# Fitting an antibody to a Cytophagales globin

The surface this antibody covers is mostly helical, with nonpolar patches set among glutamines and a loop that carries a lysine. It belongs to a globin domain-containing protein from Cytophagales.

Target sequence: MTFHQIQLIKGSYQLVAALPAEAVGQLFYDRLFTTAPEVRPLFSRTSVPEQSRKLLATLTYVITRLDQLDSVVADVEALARRHVRYGVQEHHYDAVGQALLWTLEQGLGKAWTPEVQAAWQACYTLLSGAMLDATQRPEHLPSHTPH

Starting antibody Fv: VH: QVQLPESGPRLVKPSETLSLTCSVSGESISETFGSWTWIRQHPGKGLEWIGNIFNGVIINYSPSLKTRLTISIDTSKNQFYLRLNSATAADTAVYYCARENPEISSDYNPDFYTDVWGQGTTVTVSS VL: DIVMTQSPLSLPVTPGEPASISCRSSQSLLNPLRPNQLDWYLQKPGQSPQLLIYLASNRASGVPDRFSGSGSGTYFTLKISRVEAEDVGVYYCMQGLRAPFTFGQGTKVEIK

Predicted complex (target, then binder):
Amino acid sequence: MTFHQIQLIKGSYQLVAALPAEAVGQLFYDRLFTTAPEVRPLFSRTSVPEQSRKLLATLTYVITRLDQLDSVVADVEALARRHVRYGVQEHHYDAVGQALLWTLEQGLGKAWTPEVQAAWQACYTLLSGAMLDATQRPEHLPSHTPH
Amino acid sequence: QVQLPESGPRLVKPSETLSLTCSVSGESISETFGSWTWIRQHPGKGLEWIGNIFNGVIINYSPSLKTRLTISIDTSKNQFYLRLNSATAADTAVYYCARENPEISSDYNPDFYTDVWGQGTTVTVSS
Amino acid sequence: DIVMTQSPLSLPVTPGEPASISCRSSQSLLNPLRPNQLDWYLQKPGQSPQLLIYLASNRASGVPDRFSGSGSGTYFTLKISRVEAEDVGVYYCMQGLRAPFTFGQGTKVEIK
């Protein structure tokens, strides 16, 4: 991701963060489960309002640390390794990405440009790629180190 | 209290560059949540959106002007710029700068926010 | 491009009477998070435009309550419940859903 793309994401996220978190999250999950109902079992039975708060908190965490991209990727990979037993596949991340980008388009309105779209797509591709690599590789080689 | 005086040459020769400055007073461009916009009005005609810059970084251009148009910002001077290359008589208009839609970030009723327009500056493109 | 069509283009009025202006968009202006991306502006004679209504129905700060906006999707209306002499000028609708952001042709309101 370029420095300009990081600036586009930070600038556009301020607009999304100003919207009610529950409304944004509800729109995302409604879109996701309508367009890809097969992903529903991968999500908690937790209420949509609680899931929406977690989604926005996670987005805030990532967006505020884009200037430390190596740290962000490492944190995302660690999260993915803890959840490897869910059987997440590439088409699941594709479905989530499409729903997320669509939701951002609605929330950003006038601020949704081809450049903003490309920046968010690049960010999501990087993060989802890191998560897929972590879930598709052995987290650890057979350990031979002392403990 | 926010004021948006436009400035620049009022007469531009065909094929030359039309350059305008919007000088923002009463608030900081770098701290404003919203967009800074150029709009023009041809003689005896309606309003035409030209382009904007959102949150200091997100730029939209009118597709009909995009190949000739540059919008930019200088936060240290609190100024917002329009450059339109290869001017023609069809570019003769009153040019406005404006601030749009500050209510997106409000925790309160949106009715408390005010949209602001400059007074406009007339640019004539003529030999 | 989203085309905005206003009707009428000229509206002579008598002070104290109601007035109504319509605006039709070539595409729906609904957005699930900020529905009805349509604004109304007034340009009084010799003045810059001023915002009257945003998001179809919200009055801007300082706009008298005789102005109201309504409509959804593709058809919108601006109403003035009792026209005053200071209300003369050209009224524009504008869509804010998708660039290029476009205005209607304008409706000239004048005292007959």

Residues are numbered sequentially along each chain, without an antibody numbering scheme. Every structure here is computed, and every outcome comes from comparing predicted interfaces rather than from measurement.

In the starting model, heavy-chain CDR-H1 and CDR-H2 lie against the target helix spanning Q7 to A18, while light-chain CDR-L1 meets target L27 and Q106. Both chains reach target K110. Each candidate adds mutations to the best design so far.

## Candidate 1

Q: Heavy-chain I104 grazes target A18. Light-chain N31 and P32 meet target Q106, and light-chain F101 rests on target K110. What is the verdict on heavy-chain I104M with light-chain N31F/P32H/F101W: tighter, looser or the same?

A: Far looser, the prediction says, with no reliable placement of the antibody. Larger rings may crowd the light-chain side of the interface. The starting design stays.

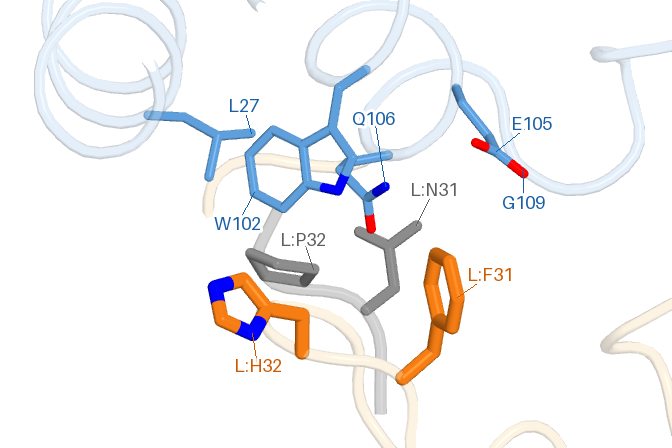
Light-chain N31F/P32H near target L27 and Q106, with old side chains gray, new ones orange and target residues blue. Each close-up shows one of several predicted models, with close polar atoms joined by dashes; the text follows the consensus of the predictions, so the two can differ.

## Candidate 2

Q: Heavy-chain I59 in CDR-H2 brushes target T113, while heavy-chain S106, D107 and P110 in CDR-H3 make no lasting contact. Does I59T/S106G/D107T/P110L undermine what the design already does well?

A: No, it builds on it in the model, and these mutations carry forward. Heavy-chain L110 settles against target L15 and L19 and forms a backbone-to-backbone hydrogen bond with target G107. Heavy-chain I104, Y108 and N109 also engage, although heavy-chain N60 and light-chain N31 lose hydrogen bonds. Proline has no backbone NH to donate, so replacing it plausibly enables the G107 bond, though the other mutations may share the credit.

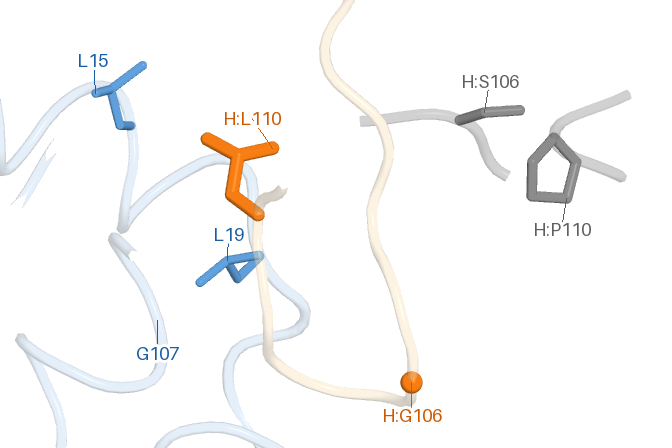
Heavy-chain S106G/P110L with target L15, L19 and G107, the old binder laid onto the new pose.

## Candidate 3

Q: Heavy-chain F54 covers target K110 and A111, heavy-chain T107 skims target P20 and A23, and heavy-chain L110 meets target L15, L19 and G107. Does F54W/T107M/L110V cost us any binding?

A: Yes, much predicted binding is lost, and the docking becomes too uncertain to interpret. Tryptophan may be too bulky, or valine too short to reach the target leucines.

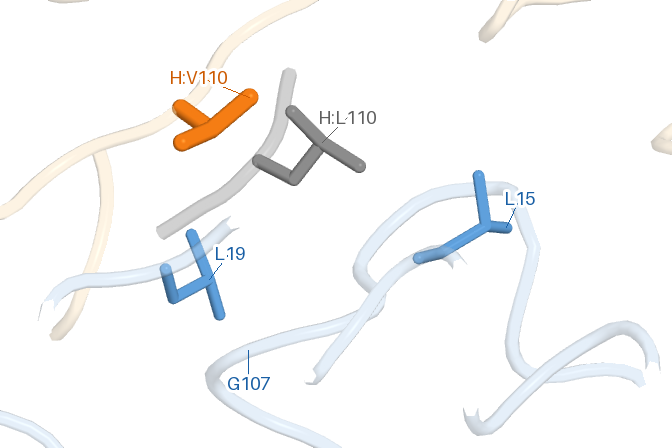
Heavy-chain L110V laid onto the earlier pose, beside target L15, L19 and G107.

## Candidate 4

Q: Heavy-chain I58 sits against target S12 and V116, and heavy-chain T59 and T107 make only glancing contacts. Light-chain R34 hydrogen-bonds to the target Q106 backbone. How does heavy-chain I58P/T59N/T107L with light-chain R34M affect recognition?

A: Predicted recognition suffers badly, and no convincing complex emerges. Proline might distort CDR-H2, but its effect cannot be separated from the rest.

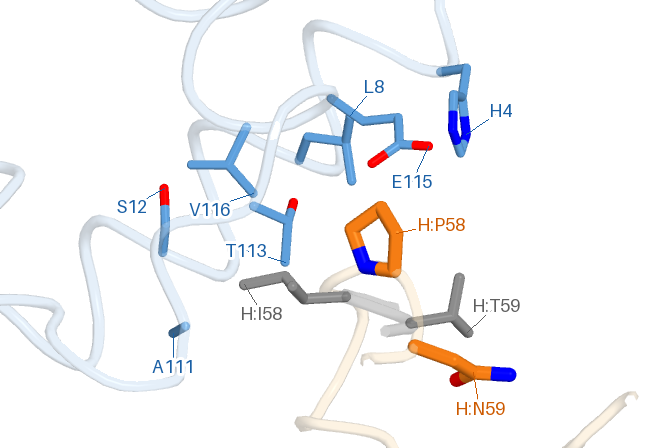
Heavy-chain I58P/T59N near target S12, T113 and V116.

## Candidate 5

Q: Heavy-chain T107 lies lightly on target P20 and A23, and heavy-chain Y108 leans on target A23 and L27. If T107S/Y108N were made, would it lose grip?

A: Yes, its grip is expected to loosen. Heavy-chain S107 has no stable contact, and its neighbor N108 only grazes target P20. Heavy-chain N109 and L110 lose their hydrogen bonds to the target backbone, suggesting that CDR-H3 shifts as a whole.

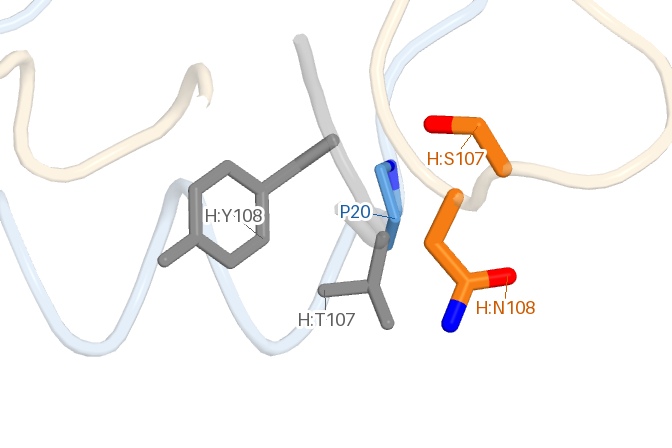
Heavy-chain T107S/Y108N near target P20, the old binder laid onto the new pose.

## Candidate 6

Q: Heavy-chain N55 hydrogen-bonds to target G11 and Q14, and heavy-chain I58 touches target S12 and V116. Heavy-chain N109 and L110 bond to the target backbone at Q106 and G107. Is N55H/I58L/N109F/L110Y tighter, looser or the same?

A: Much looser, as modelled. Heavy-chain F109 and Y110 both find contacts, but the hydrogen bonds they and heavy-chain H55 inherit no longer include those to target G11 and Q106. Heavy-chain L58 trades target V116 for L8. The added aromatic packing apparently cannot make up the difference.

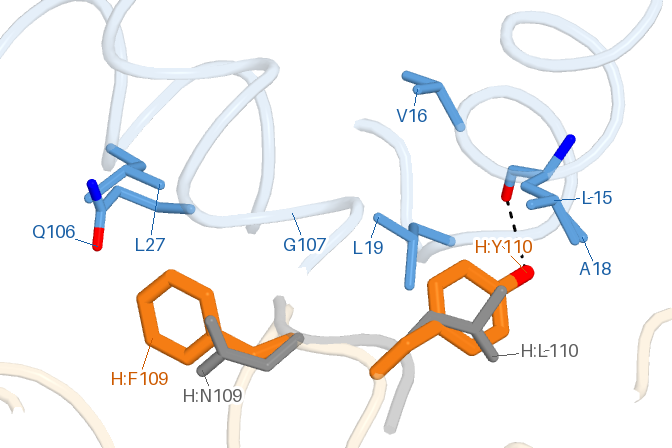
Heavy-chain N109F/L110Y among target L15, L19, L27 and Q106.

## Candidate 7

Q: In CDR-H1, heavy-chain T32 has no regular partner, while its neighbor F33 spans target Q14, L15 and A18. Heavy-chain N109 bonds to the target Q106 backbone. Does T32I/F33L/N109L undermine the best design so far?

A: No, it improves the predicted binding and becomes the best design so far. Heavy-chain I32 reaches target Q14, heavy-chain L33 keeps target A18, and heavy-chain L109 lies against target Q106. The carbon portion of a glutamine can support nonpolar packing, which may outweigh the lost hydrogen bond and reduced contact with target L15.

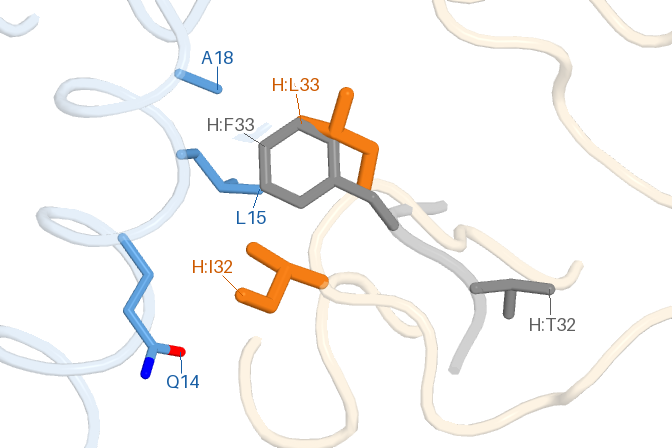
Heavy-chain T32I/F33L beside target Q14, L15 and A18.

## Candidate 8

Q: Heavy-chain N55 bonds to target G11 and Q14, and heavy-chain Y108 covers target P20 and A23. Light-chain N31 brushes target Q106, whose backbone bonds to light-chain R34. Does heavy-chain N55V/Y108L with light-chain N31S/R34Y cost anything?

A: Yes, computed binding falls sharply. Light-chain Y34 preserves the backbone bond and heavy-chain L108 still packs, but the heavy-chain V55 side chain cannot hydrogen-bond. The salt bridge from heavy-chain E100 to target K110 also goes. These polar losses may contribute.

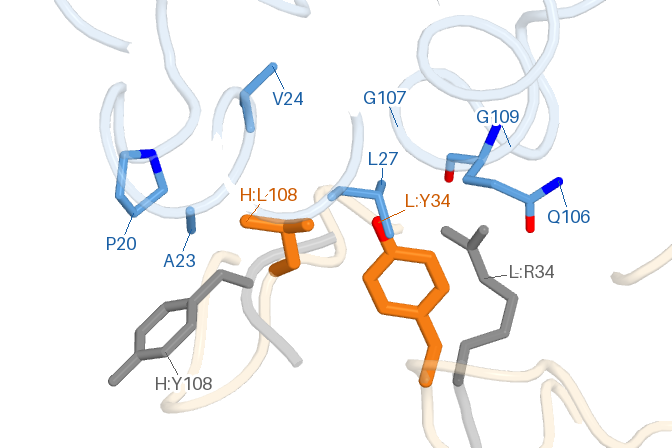
Heavy-chain Y108L and light-chain R34Y near target A23, L27 and Q106.

## Candidate 9

Q: Heavy-chain F54 and light-chain F101 press on target K110. Light-chain L33 touches target W102 and Q106, and light-chain R34 bonds to the latter. What does heavy-chain F54L with light-chain L33P/R34I/F101Y do to recognition?

A: Recognition suffers greatly in the prediction. Light-chain Y101 holds target K110, but heavy-chain L54 keeps only target A111, and light-chain P33 and I34 scarcely reach target Q106. Weakening both sites together probably explains the drop.

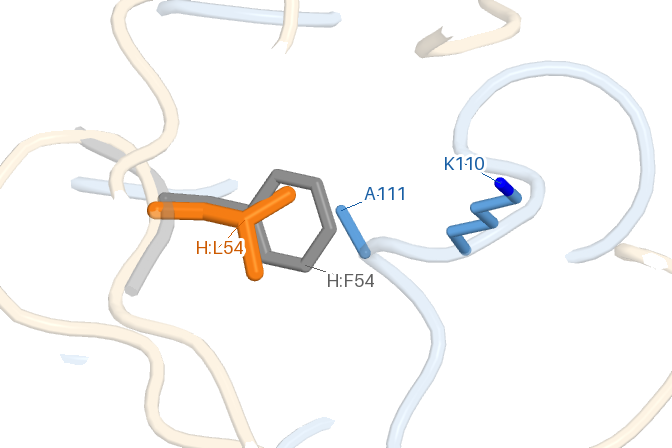
Heavy-chain F54L beside target K110 and A111.

## Candidate 10

Q: Heavy-chain E100 forms a salt bridge with target K110, and light-chain L33 rests on target W102 and Q106. Would heavy-chain E100Y with light-chain L33F lose grip?

A: No, its predicted grip stays about the same, and the mutations are not kept. Heavy-chain Y100 lies along target K110, which gains a hydrogen bond from light-chain Q37. Light-chain F33 meets target L27 and W102. These contacts seem to compensate for the salt bridge.

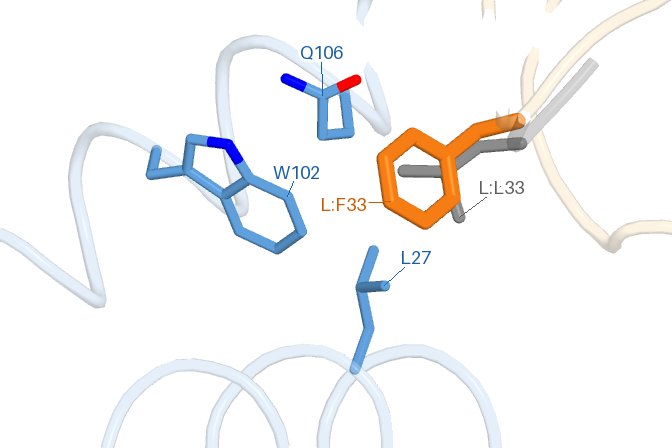
Light-chain L33F with target L27, W102 and Q106.

## Candidate 11

Q: Heavy-chain F54 and light-chain F101 both contact target K110, which heavy-chain Y113 just reaches. Is heavy-chain F54Q/Y113Q with light-chain F101L tighter, looser or the same?

A: Far looser, by prediction. Light-chain L101 still meets the lysine, but heavy-chain Q54 makes only faint contacts and heavy-chain Q113 has none that persist. Aromatic rings may cradle the lysine's long carbon chain better than flexible, polar glutamines do.

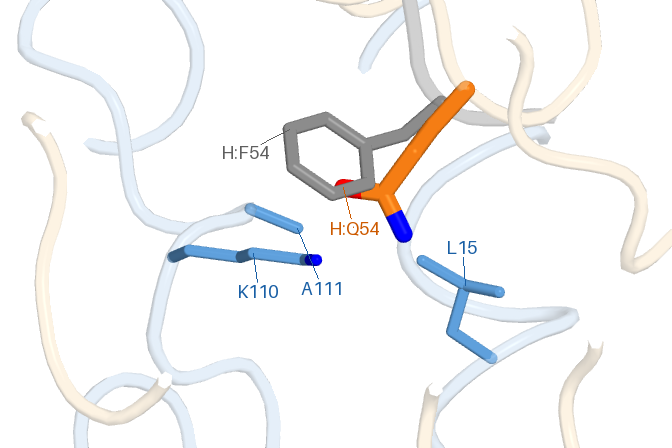
Heavy-chain F54Q near target L15, K110 and A111.

## Candidate 12

Q: Heavy-chain I32 touches target Q14, and heavy-chain I58 bridges target S12 and V116. Does I32T/I58T undermine the interface?

A: Yes, severely in the model, which yields no dependable docking. Earlier designs docked with threonine at heavy-chain position 32, so I58T is the likelier cause. It puts a smaller, polar side chain where isoleucine met the target's valine.

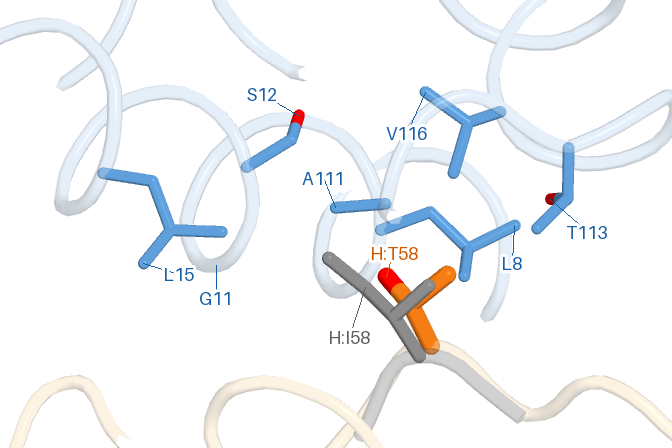
Heavy-chain I58T near target L8, S12 and V116.

## Candidate 13

Q: Heavy-chain I104 meets target L19, and heavy-chain F112 holds target K110 through packing and a backbone hydrogen bond. Light-chain L33 contacts target W102 and Q106. Does heavy-chain I104V/F112L with light-chain L33R cost any binding?

A: Yes, predicted binding is lost. The heavy-chain replacements keep their contacts, and light-chain R33 lies against target L27 and W102. A charge beside that nonpolar patch may be unfavorable, and heavy-chain L109 also slips off target Q106.

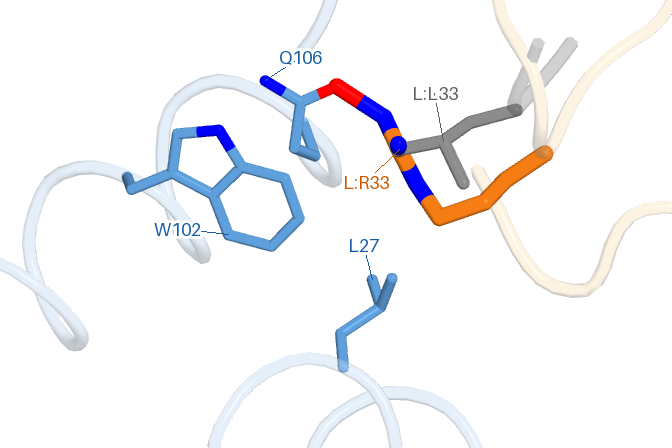
Light-chain L33R with target L27, W102 and Q106.

## Candidate 14

Q: Heavy-chain F112, light-chain F101 and, more faintly, heavy-chain Y113 all touch target K110. How does recognition respond to heavy-chain F112Y/Y113M with light-chain F101L?

A: Modelled recognition suffers. Heavy-chain Y112 and light-chain L101 still lie against the lysine, but the backbone hydrogen bonds from heavy-chain positions 110 and 112 disappear. CDR-H3 appears to sit less well, with no single mutation clearly responsible.

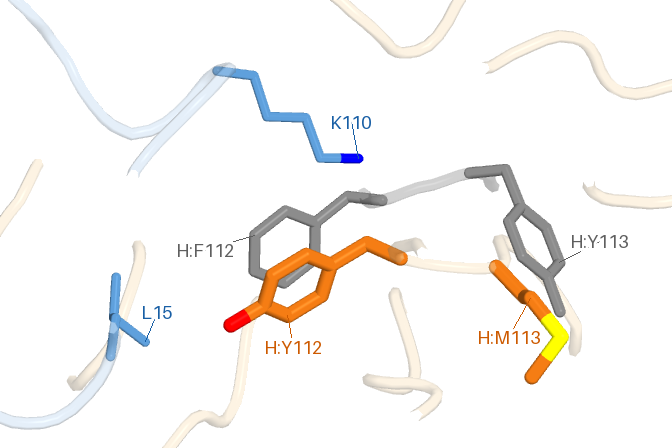
Heavy-chain F112Y/Y113M near target L15 and K110.

## Candidate 15

Q: The rings of heavy-chain F112 and light-chain F101 both rest on target K110. Would heavy-chain F112L with light-chain F101E lose grip?

A: Yes, its computed grip loosens. Light-chain E101 gains a salt bridge to the lysine, but heavy-chain L112 lacks the backbone bond. Burying a glutamate means stripping away its water, a cost the new ion pair may not repay.

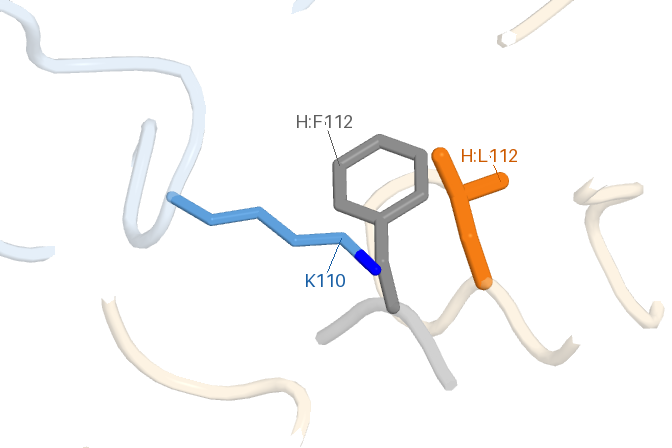
Heavy-chain F112L beside target K110.

## Candidate 16

Q: Heavy-chain N55 bonds to target G11 and Q14, heavy-chain I58 and N60 cover target S12, V116 and T113, and light-chain F101 meets target K110. What is the verdict on heavy-chain N55Y/I58L/N60H with light-chain F101E?

A: Much looser in the prediction, with no trustworthy arrangement of the complex. Rings in place of compact asparagines may keep CDR-H2 from seating.

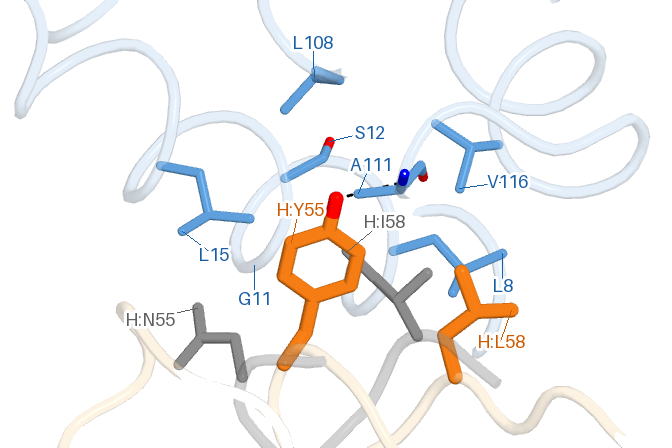
Heavy-chain N55Y/I58L near target G11, S12 and V116.

## Candidate 17

Q: Heavy-chain Y108 lies on target P20 and A23, and heavy-chain F112 holds target K110. Does Y108G/F112Y undermine the best design so far?

A: No, it builds on it, with better predicted binding, and both mutations are kept. Heavy-chain G108 only skims target L19, P20 and A23, heavy-chain Y112 retains the packing and backbone bond, and heavy-chain L110 regains target L15. Glycine may let the loop settle more comfortably, though the contacts do not fully explain the gain.

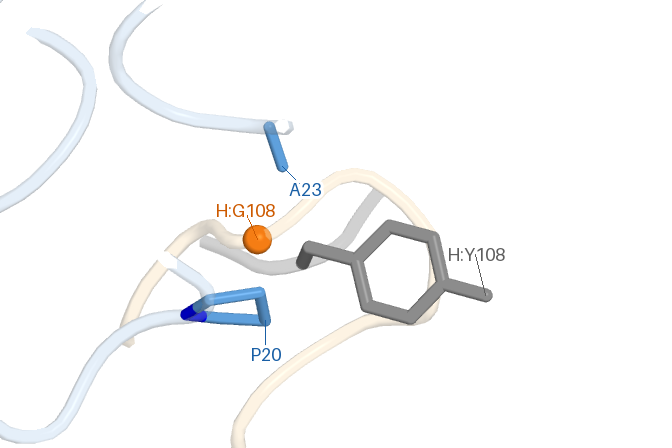
Heavy-chain Y108G near target P20 and A23.

## What this target wants

Candidate 17 is the best design overall, predicted to bind far better than the start, with a confidently modelled interface. It carries heavy-chain T32I/F33L/I59T/S106G/D107T/Y108G/N109L/P110L/F112Y and an unchanged light chain.

Final sequence: VH: QVQLPESGPRLVKPSETLSLTCSVSGESISEILGSWTWIRQHPGKGLEWIGNIFNGVITNYSPSLKTRLTISIDTSKNQFYLRLNSATAADTAVYYCARENPEISGTGLLDYYTDVWGQGTTVTVSS VL: DIVMTQSPLSLPVTPGEPASISCRSSQSLLNPLRPNQLDWYLQKPGQSPQLLIYLASNRASGVPDRFSGSGSGTYFTLKISRVEAEDVGVYYCMQGLRAPFTFGQGTKVEIK

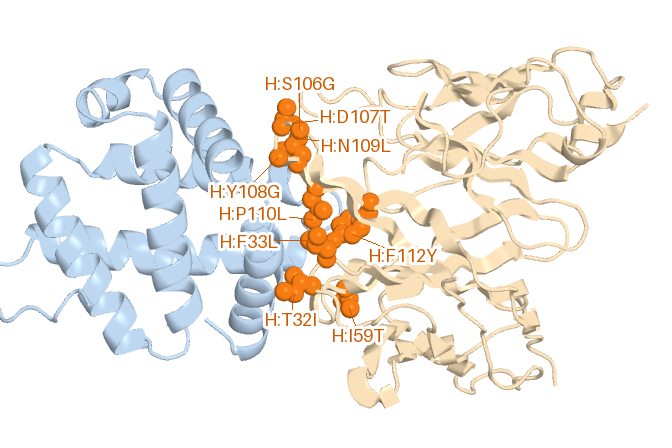
The final complex, with the target pale blue, the binder pale orange and side chains that differ from the start as orange spheres.

The predictions favor aliphatic side chains at heavy-chain positions 32, 33, 104, 109 and 110, against target Q14, L15, A18, L19 and Q106. They also favor a CDR-H3 backbone that can hydrogen-bond to target G107 and K110, while a large side chain at heavy-chain 108 appears unnecessary.

Around target K110, the preferred arrangement is aromatic: heavy-chain F54 and Y112 with light-chain F101. Heavy-chain N55 supplies a compact amide for target G11 and Q14, and heavy-chain I58 a branched nonpolar contact for target S12 and V116. Light-chain L33 offers nonpolar packing near target W102, and light-chain R34 bonds to the target Q106 backbone.

The predictions discourage adding charge at light-chain 33 or 101, and every candidate that replaces heavy-chain F54, N55 or I58, or light-chain R34, fares far worse. Because the mutations always come in groups, these preferences are inferred from combinations and remain uncertain for any one residue.